# Mutations in a nanobody directed at a RelE/ParE family toxin

The target was a type II toxin-antitoxin system RelE/ParE family toxin from the Terrabacteria group.

Target sequence, possibly a single domain: MTYTITILRRAQKELSDLPQDYYTRVRDEIRKLAEEPRPNGSKKLAGRSGWRIRVGSYRVVYEIDDASCLIIIMHIGHRRDVYR

Starting nanobody, numbered sequentially along the chain: QVQLQESGGGLVQAGGSLRLSCAVSGSVSSINSVGWYRQAPGKQREFVASIKSSGSTDYRDSVKGRFTISRDNAKNTVYLQMNSLKPEDTAVYYCNAVDRFSVDPSARDDYWGQGTQVTVSS

Modelled complex:
């Protein structure tokens, strides 16, 4: 099944601000979520809603709506900062 | 829809300088960043420098302090000023432009120039 990906305006800005090599790596991992929303290494977040995947020192925080086959990219940031 | 035209490569003695240019034309308003990569024979292509539409810059550690990336917004041209050149800087230099991310999986995100040769003789 293929999920539709959406991205919040703040996450779009966070993505655009990444160092160039990380930009392309994170972009590619986000696109893979359309085919597999819970890839190996994904984790449901404790104490808040959503899921995350890791790309080096960066994290992508997203929501999954299985009923609508929808993924919403919420936040992208360095592991120390992305959960705040 | 975006075209990149590189210029400024050539042969230079070690310790010398060159300035590479990348003229960006077409639908330039969607560009996230413009940068430079290089590839020497038998090696993988490697990042050199980039400048975002915001003006923020990034450099490979081995070129920091010697190379400077800049942009002339009036000319839609990105420059790489290369000073204190070393034989190890010899490579084909490629301009790269990256669009803002689109959720459309068919959207083109990256553009590449044809490359310009830089040769640094000792």

All structures and effects on binding described here came from computation, and none was measured experimentally.

## Arg100 to Phe

Mutating Arg100 to Phe in the binder's CDR3 loop was predicted to weaken binding. The arginine had only grazed target Gln12 and Tyr23, and with phenylalanine the complex could not be modelled with confidence. The rigid ring may have been hard to accommodate in this part of the loop.

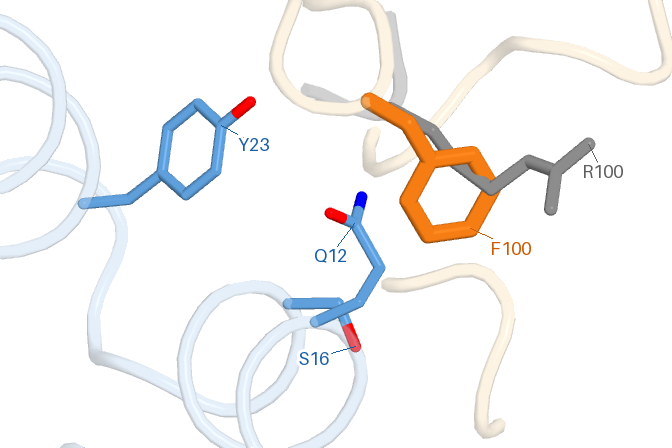
Arg100 to Phe, with the old side chain in gray, the new one in orange, and target Gln12, Ser16 and Tyr23 in blue. Here and below, any dashes link polar atoms that lie close in one sampled model; the text counts only contacts that most of the models share.

## Ser33 to Trp

The CDR1 variant Ser33 to Trp ranked worse than the starting design. Serine had made marginal contact with target Gln20, whereas tryptophan gave no reliable binding geometry, perhaps because its indole was too large for the space.

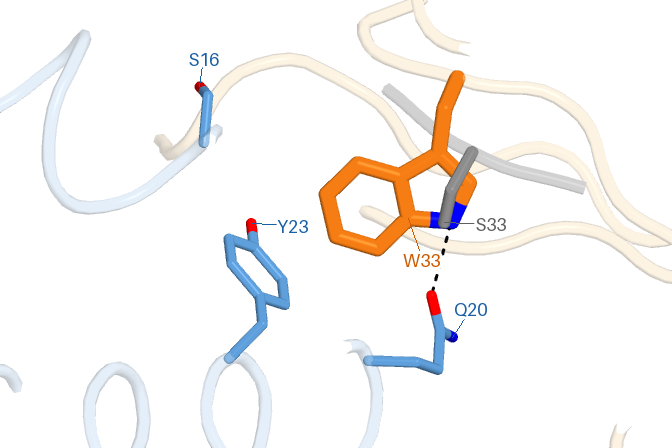
Ser33 to Trp, with target Ser16, Gln20 and Tyr23.

## Asp58 to Pro

With Asp58 to Pro in CDR2, the modelled interface deteriorated. The aspartate had lain at the fringe of the site, near target Pro19, and the variant could not be placed convincingly. Proline restricts the backbone and lacks an amide hydrogen, either of which could have disturbed the local structure.

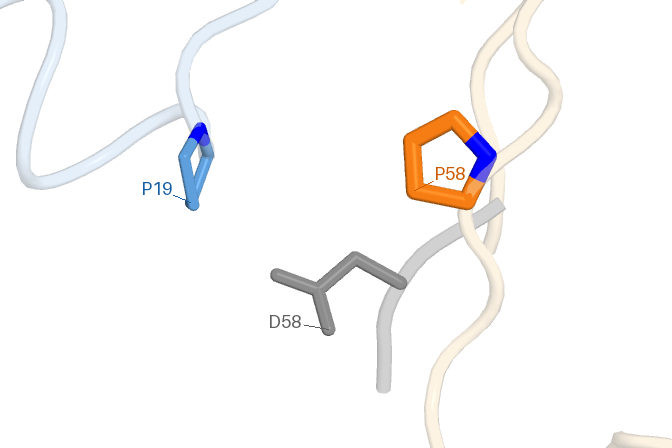
Asp58 to Pro, with target Pro19.

## Asp99 to Ala

Asp99 to Ala in CDR3 was predicted to strengthen binding greatly, and this variant became the current lead. The backbone hydrogen bond from position 99 to target Tyr23 survived. Elsewhere, binder Phe101 gained packing against target Ile30, while binder Asp109 came close to the like-charged target Asp28. Removing a carboxylate that had no partner on the target may have lowered the cost of shedding water, or let the loop settle more closely.

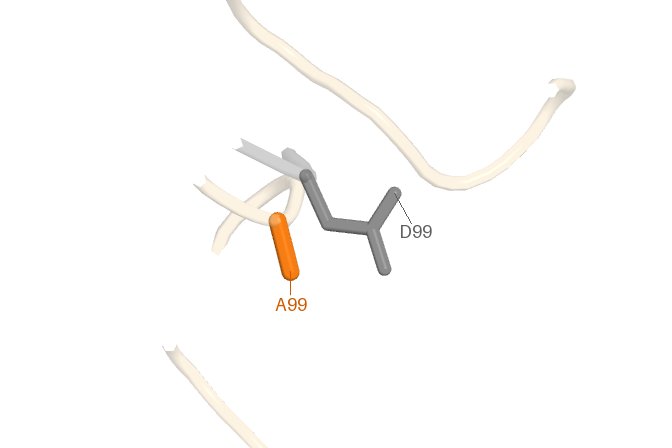
Asp99 to Ala, with no target residue near enough to be drawn.

## Val103 to Gln

Made on the new Ala99 background, the CDR3 mutation Val103 to Gln ranked far worse. Valine had rested against Ile5 and Thr6 in a target strand. Glutamine still met Ile5 and formed hydrogen bonds to the target backbone at Tyr3 and Ile5. Binder Lys52 and Phe101 gained packing with target Ser16 and Ile5, respectively, but Phe101 lost its contact with target Leu15 and its backbone hydrogen bond to Gln12. The new polar bonds apparently did not compensate for that disturbance.

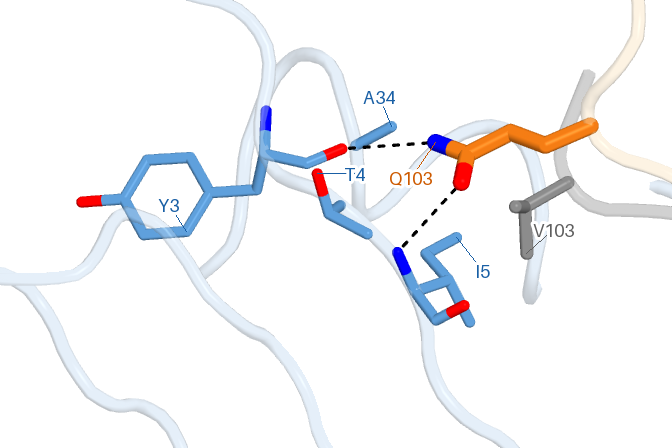
Val103 to Gln, with the old binder laid onto the new pose beside target Tyr3, Thr4, Ile5 and Ala34.

## Phe101 to Glu

Changing Phe101 to Glu in CDR3 was predicted to diminish binding sharply. In the current lead, the ring lay among target Ile7, Leu15, Arg27, Ile30 and Arg31, and the residue's backbone was hydrogen bonded to Gln12 and Tyr23. Glutamate yielded no dependable complex. Despite the nearby arginines, a carboxylate probably suited this largely hydrophobic pocket poorly.

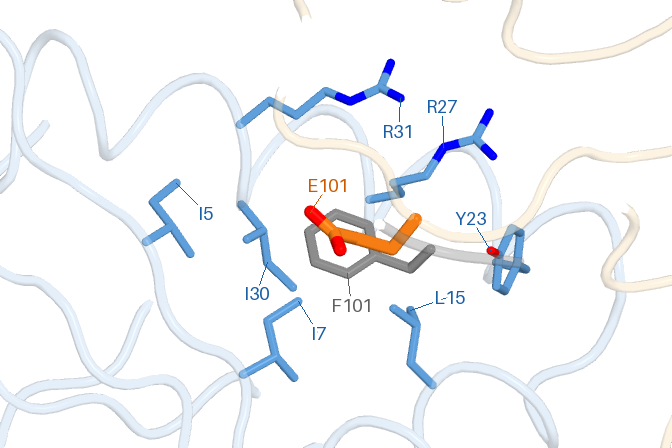
Phe101 to Glu, with target Ile5, Ile7, Leu15, Tyr23, Arg27, Ile30 and Arg31.

## Asn32 to Ser

The CDR1 variant Asn32 to Ser was expected to be a much weaker binder than the current lead. Asparagine had hydrogen bonded to both the backbone and side chain of target Ser16, while lying against that residue and Tyr23. With serine the binding mode became uncertain, suggesting that a short hydroxyl side chain could not replace the reach and bonding capacity of the amide.

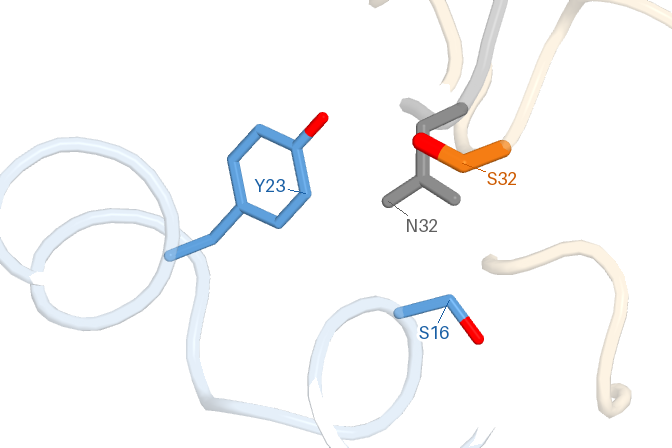
Asn32 to Ser, with target Ser16 and Tyr23.

## Arg100 to Ser

Arg100 to Ser in CDR3 left predicted binding essentially unchanged and was not carried forward. Both residues only brushed target Tyr23, so the length and charge of arginine appeared to offer little net benefit.

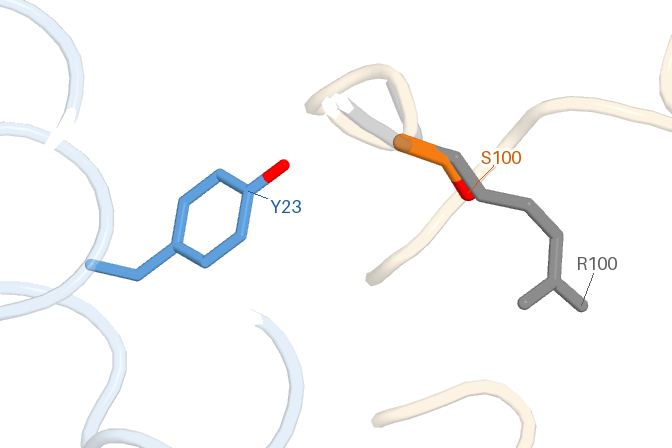
Arg100 to Ser, with target Tyr23.

## Phe101 to Leu

The modelled interface deteriorated severely with Phe101 to Leu. Phenylalanine had reached from the target strand at Ile7 to helical residues including Leu15 and Ile30, but the leucine variant found no well-defined position on the target. Hydrophobicity alone therefore seemed insufficient, and the size or flatness of the ring probably mattered too.

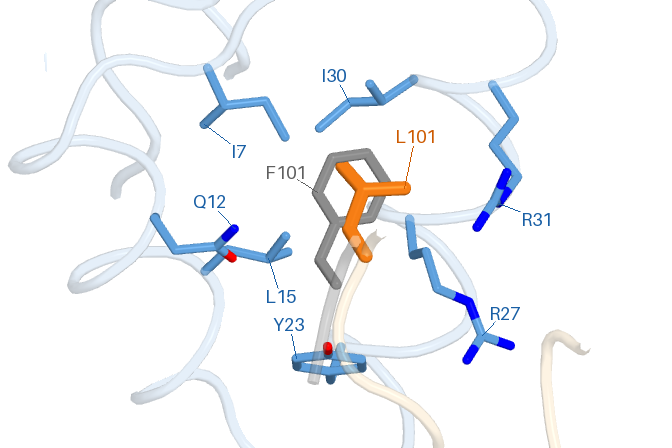
Phe101 to Leu, with target Ile7, Gln12, Leu15, Tyr23, Arg27, Ile30 and Arg31.

## Asp109 to Ser

Further along CDR3, Asp109 to Ser was predicted to weaken binding. Aspartate had leaned on target Arg27 and formed salt bridges with Arg27 and Arg31, whereas serine scarcely reached either. Losing those bridges apparently cost more than was recovered by removing a negative charge from beside target Asp28.

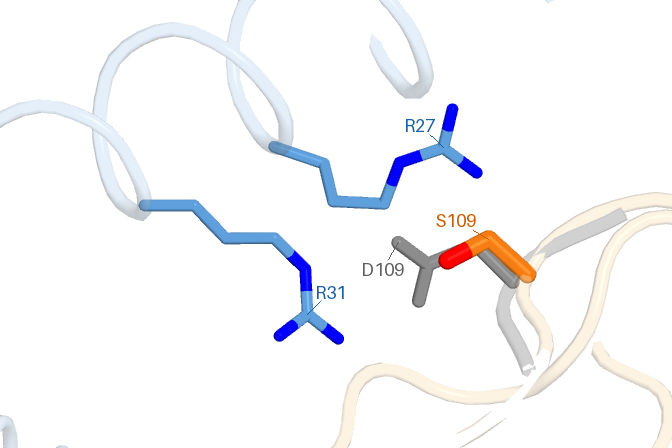
Asp109 to Ser, with target Arg27 and Arg31.

## Asp109 to Glu

Asp109 to Glu ranked about level with the current lead, which was retained. Glutamate reproduced the packing against target Arg27, the salt bridges to Arg27 and Arg31, and the proximity to Asp28. Taken with the serine variant, this suggested that negative charge mattered more here than exact side-chain length.

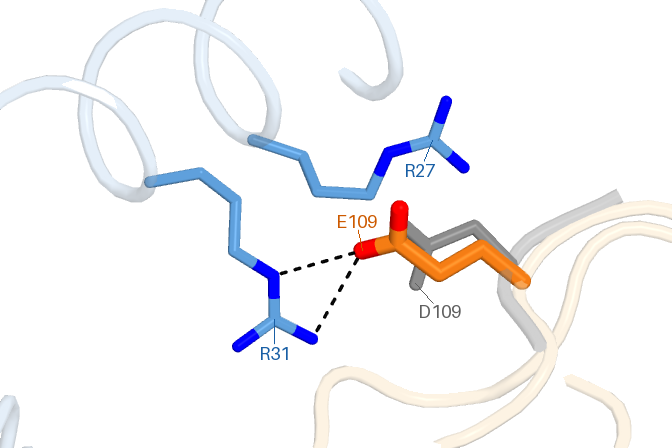
Asp109 to Glu, with target Arg27 and Arg31.

## Asp104 to Arg

The charge reversal Asp104 to Arg in CDR3 was expected to give a weaker binder. Either residue made only glancing contact with target Arg31, so direct contacts did not explain the result. Longer-range repulsion between the new positive charge and that arginine was one possible cause.

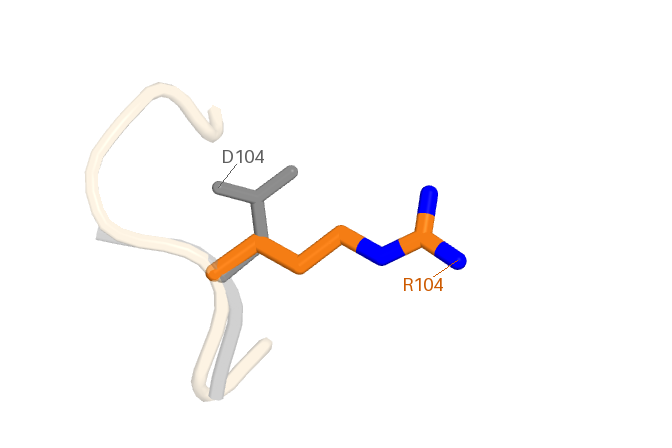
Asp104 to Arg, with no target residue close enough to be shown.

## Val103 to Ala

Shortening Val103 to Ala was predicted to diminish binding substantially. Valine's packing against target Ile5 and Thr6 gave way to faint contacts with Ile5 and Arg31. A methyl group was probably too small to cover the strand, and it offered no polar interaction in exchange.

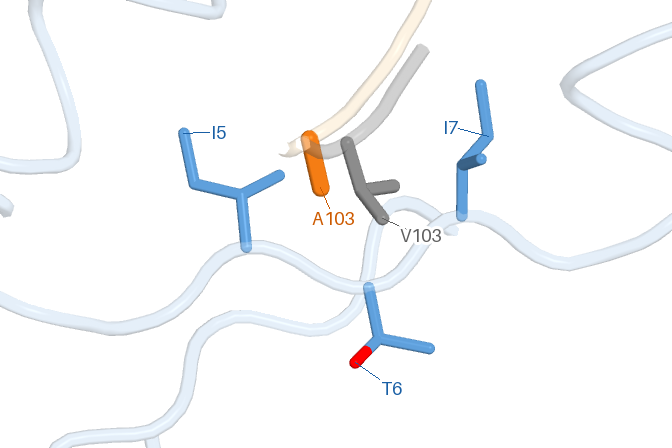
Val103 to Ala, with target Ile5, Thr6 and Ile7.

## Ser33 to His

Ser33 to His in CDR1 made little difference to the ranking and was not adopted. In the current lead, serine formed a hydrogen bond to target Gln20. Histidine exchanged this for packing against Gln20 and Tyr23, and binder Phe101 gained contact with target Ile5, but binder Lys52 lost its hydrogen bond to the backbone of target Ser16. Gains and losses appeared to cancel.

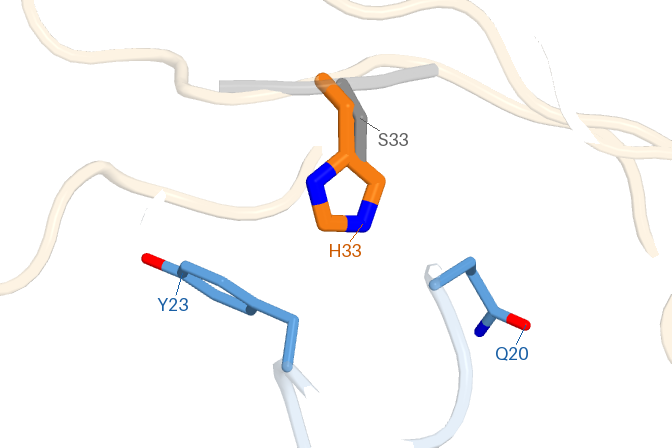
Ser33 to His, with target Gln20 and Tyr23.

## Val103 to Ser

The Val103 to Ser variant ranked worse than the current lead. A hydrogen bond to the backbone of target Ile5 replaced valine's packing along the strand. Binder Phe101 gained contact with Ile5 but lost its backbone hydrogen bond to target Tyr23, and binder Asn32 lost its bond to the backbone of target Ser16. Serine's new bond may explain why it fared less badly than alanine, although, as with glutamine, polar bonding here came with losses elsewhere.

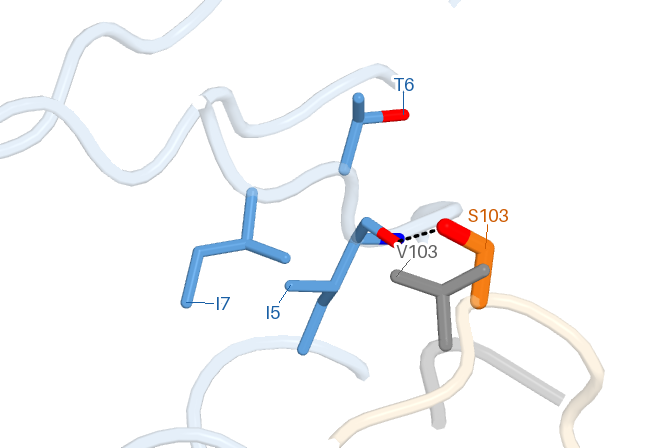
Val103 to Ser, with target Ile5, Thr6 and Ile7.

## Phe101 to Arg

A far weaker binder was expected from Phe101 to Arg. Where phenylalanine had fitted among target Ile7, Leu15 and Ile30, arginine produced no trustworthy model of the complex. Occupying the same pocket would presumably have buried a positive charge next to target Arg27 and Arg31.

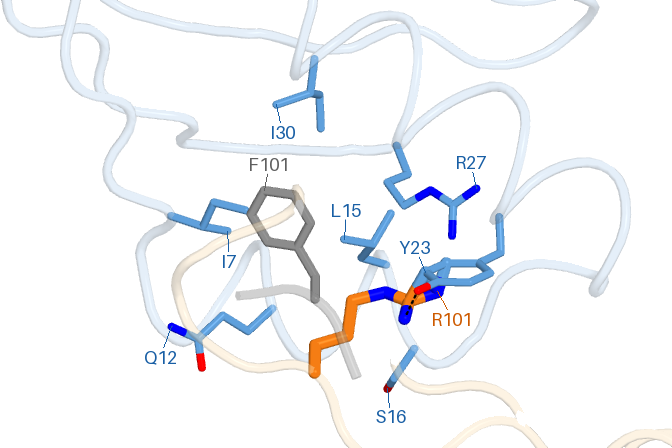
Phe101 to Arg, with target Ile7, Gln12, Leu15, Ser16, Tyr23, Arg27 and Ile30.

## Arg100 to Ile

Arg100 to Ile in CDR3 was predicted to boost binding, and it joined Ala99 in the current lead. Arginine had skimmed target Tyr23, and isoleucine made similarly light contact with Gln12 and Tyr23, so the contacts did not account for the gain. Since serine was neutral and phenylalanine unfavorable, albeit in the starting design, neither charge removal nor hydrophobicity seemed a sufficient explanation. The β-branched side chain may instead have steadied the loop beside binder Phe101.

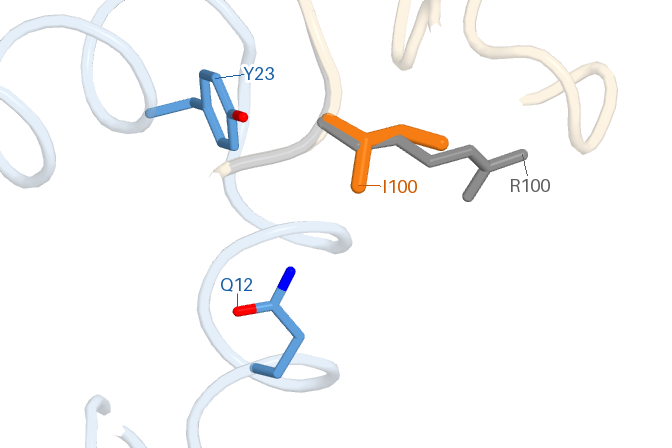
Arg100 to Ile, with target Gln12 and Tyr23.

## Phe101 to His

When Phe101 to His was introduced alongside Ala99 and Ile100, the modelled interface deteriorated greatly. Phenylalanine had contacted target Ile7, Gln12, Leu15, Arg27, Ile30 and Arg31, while the histidine variant could not be positioned reliably. A flat ring was apparently not enough when it was smaller and more polar.

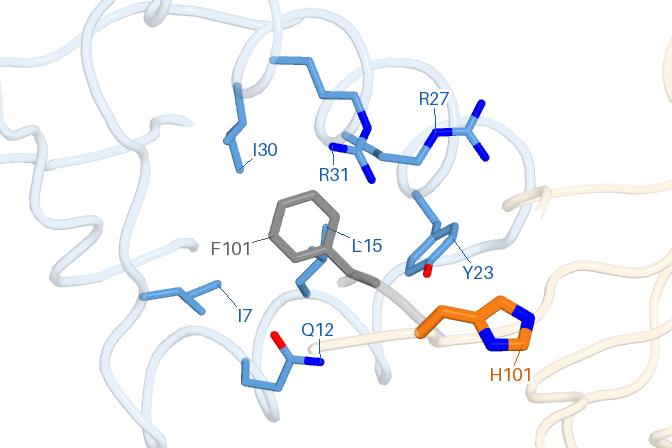
Phe101 to His, with the variant laid onto the earlier design's pose beside target Ile7, Gln12, Leu15, Tyr23, Arg27, Ile30 and Arg31.

## Asp99 to Ala with Arg100 to Ile

The best design overall combined Asp99 to Ala with Arg100 to Ile. It ranked far better than the starting nanobody, and its interface was predicted with moderate confidence.

Final sequence: QVQLQESGGGLVQAGGSLRLSCAVSGSVSSINSVGWYRQAPGKQREFVASIKSSGSTDYRDSVKGRFTISRDNAKNTVYLQMNSLKPEDTAVYYCNAVAIFSVDPSARDDYWGQGTQVTVSS

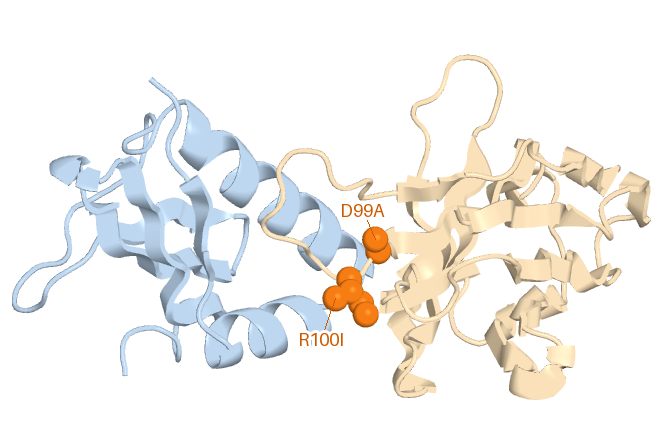
The whole final complex, with the target in pale blue, the binder in pale orange, and binder Ala99 and Ile100 as orange spheres.

Against this target, the predictions favored a large, flat, nonpolar side chain at binder position 101, seated among target Ile7, Leu15 and Ile30. Phenylalanine met that need, and glutamate, leucine, arginine and histidine all fell far short. They also favored the branched, nonpolar Val103 against the target strand from Ile5 to Ile7, the amide of Asn32 at target Ser16, and an acidic residue at 109 facing target Arg27 and Arg31. Further modelled contacts, untested by mutation, joined binder Phe47 and Ser50 to target Gln20, binder Lys52 to the target backbone at Ser16 and Leu18, binder Val98 to target Tyr23 and Thr24, and binder Asp110 to target Arg27.

Both predicted gains came from side chains that made little direct contact, alanine at 99 and isoleucine at 100. The predictions argued against phenylalanine at 100, tryptophan at 33, proline at 58, arginine at 104, smaller or polar residues at 103, and serine at 32 or 109. Overall, they favored preserving the side chains that engaged the target while adjusting the loop residues beside them.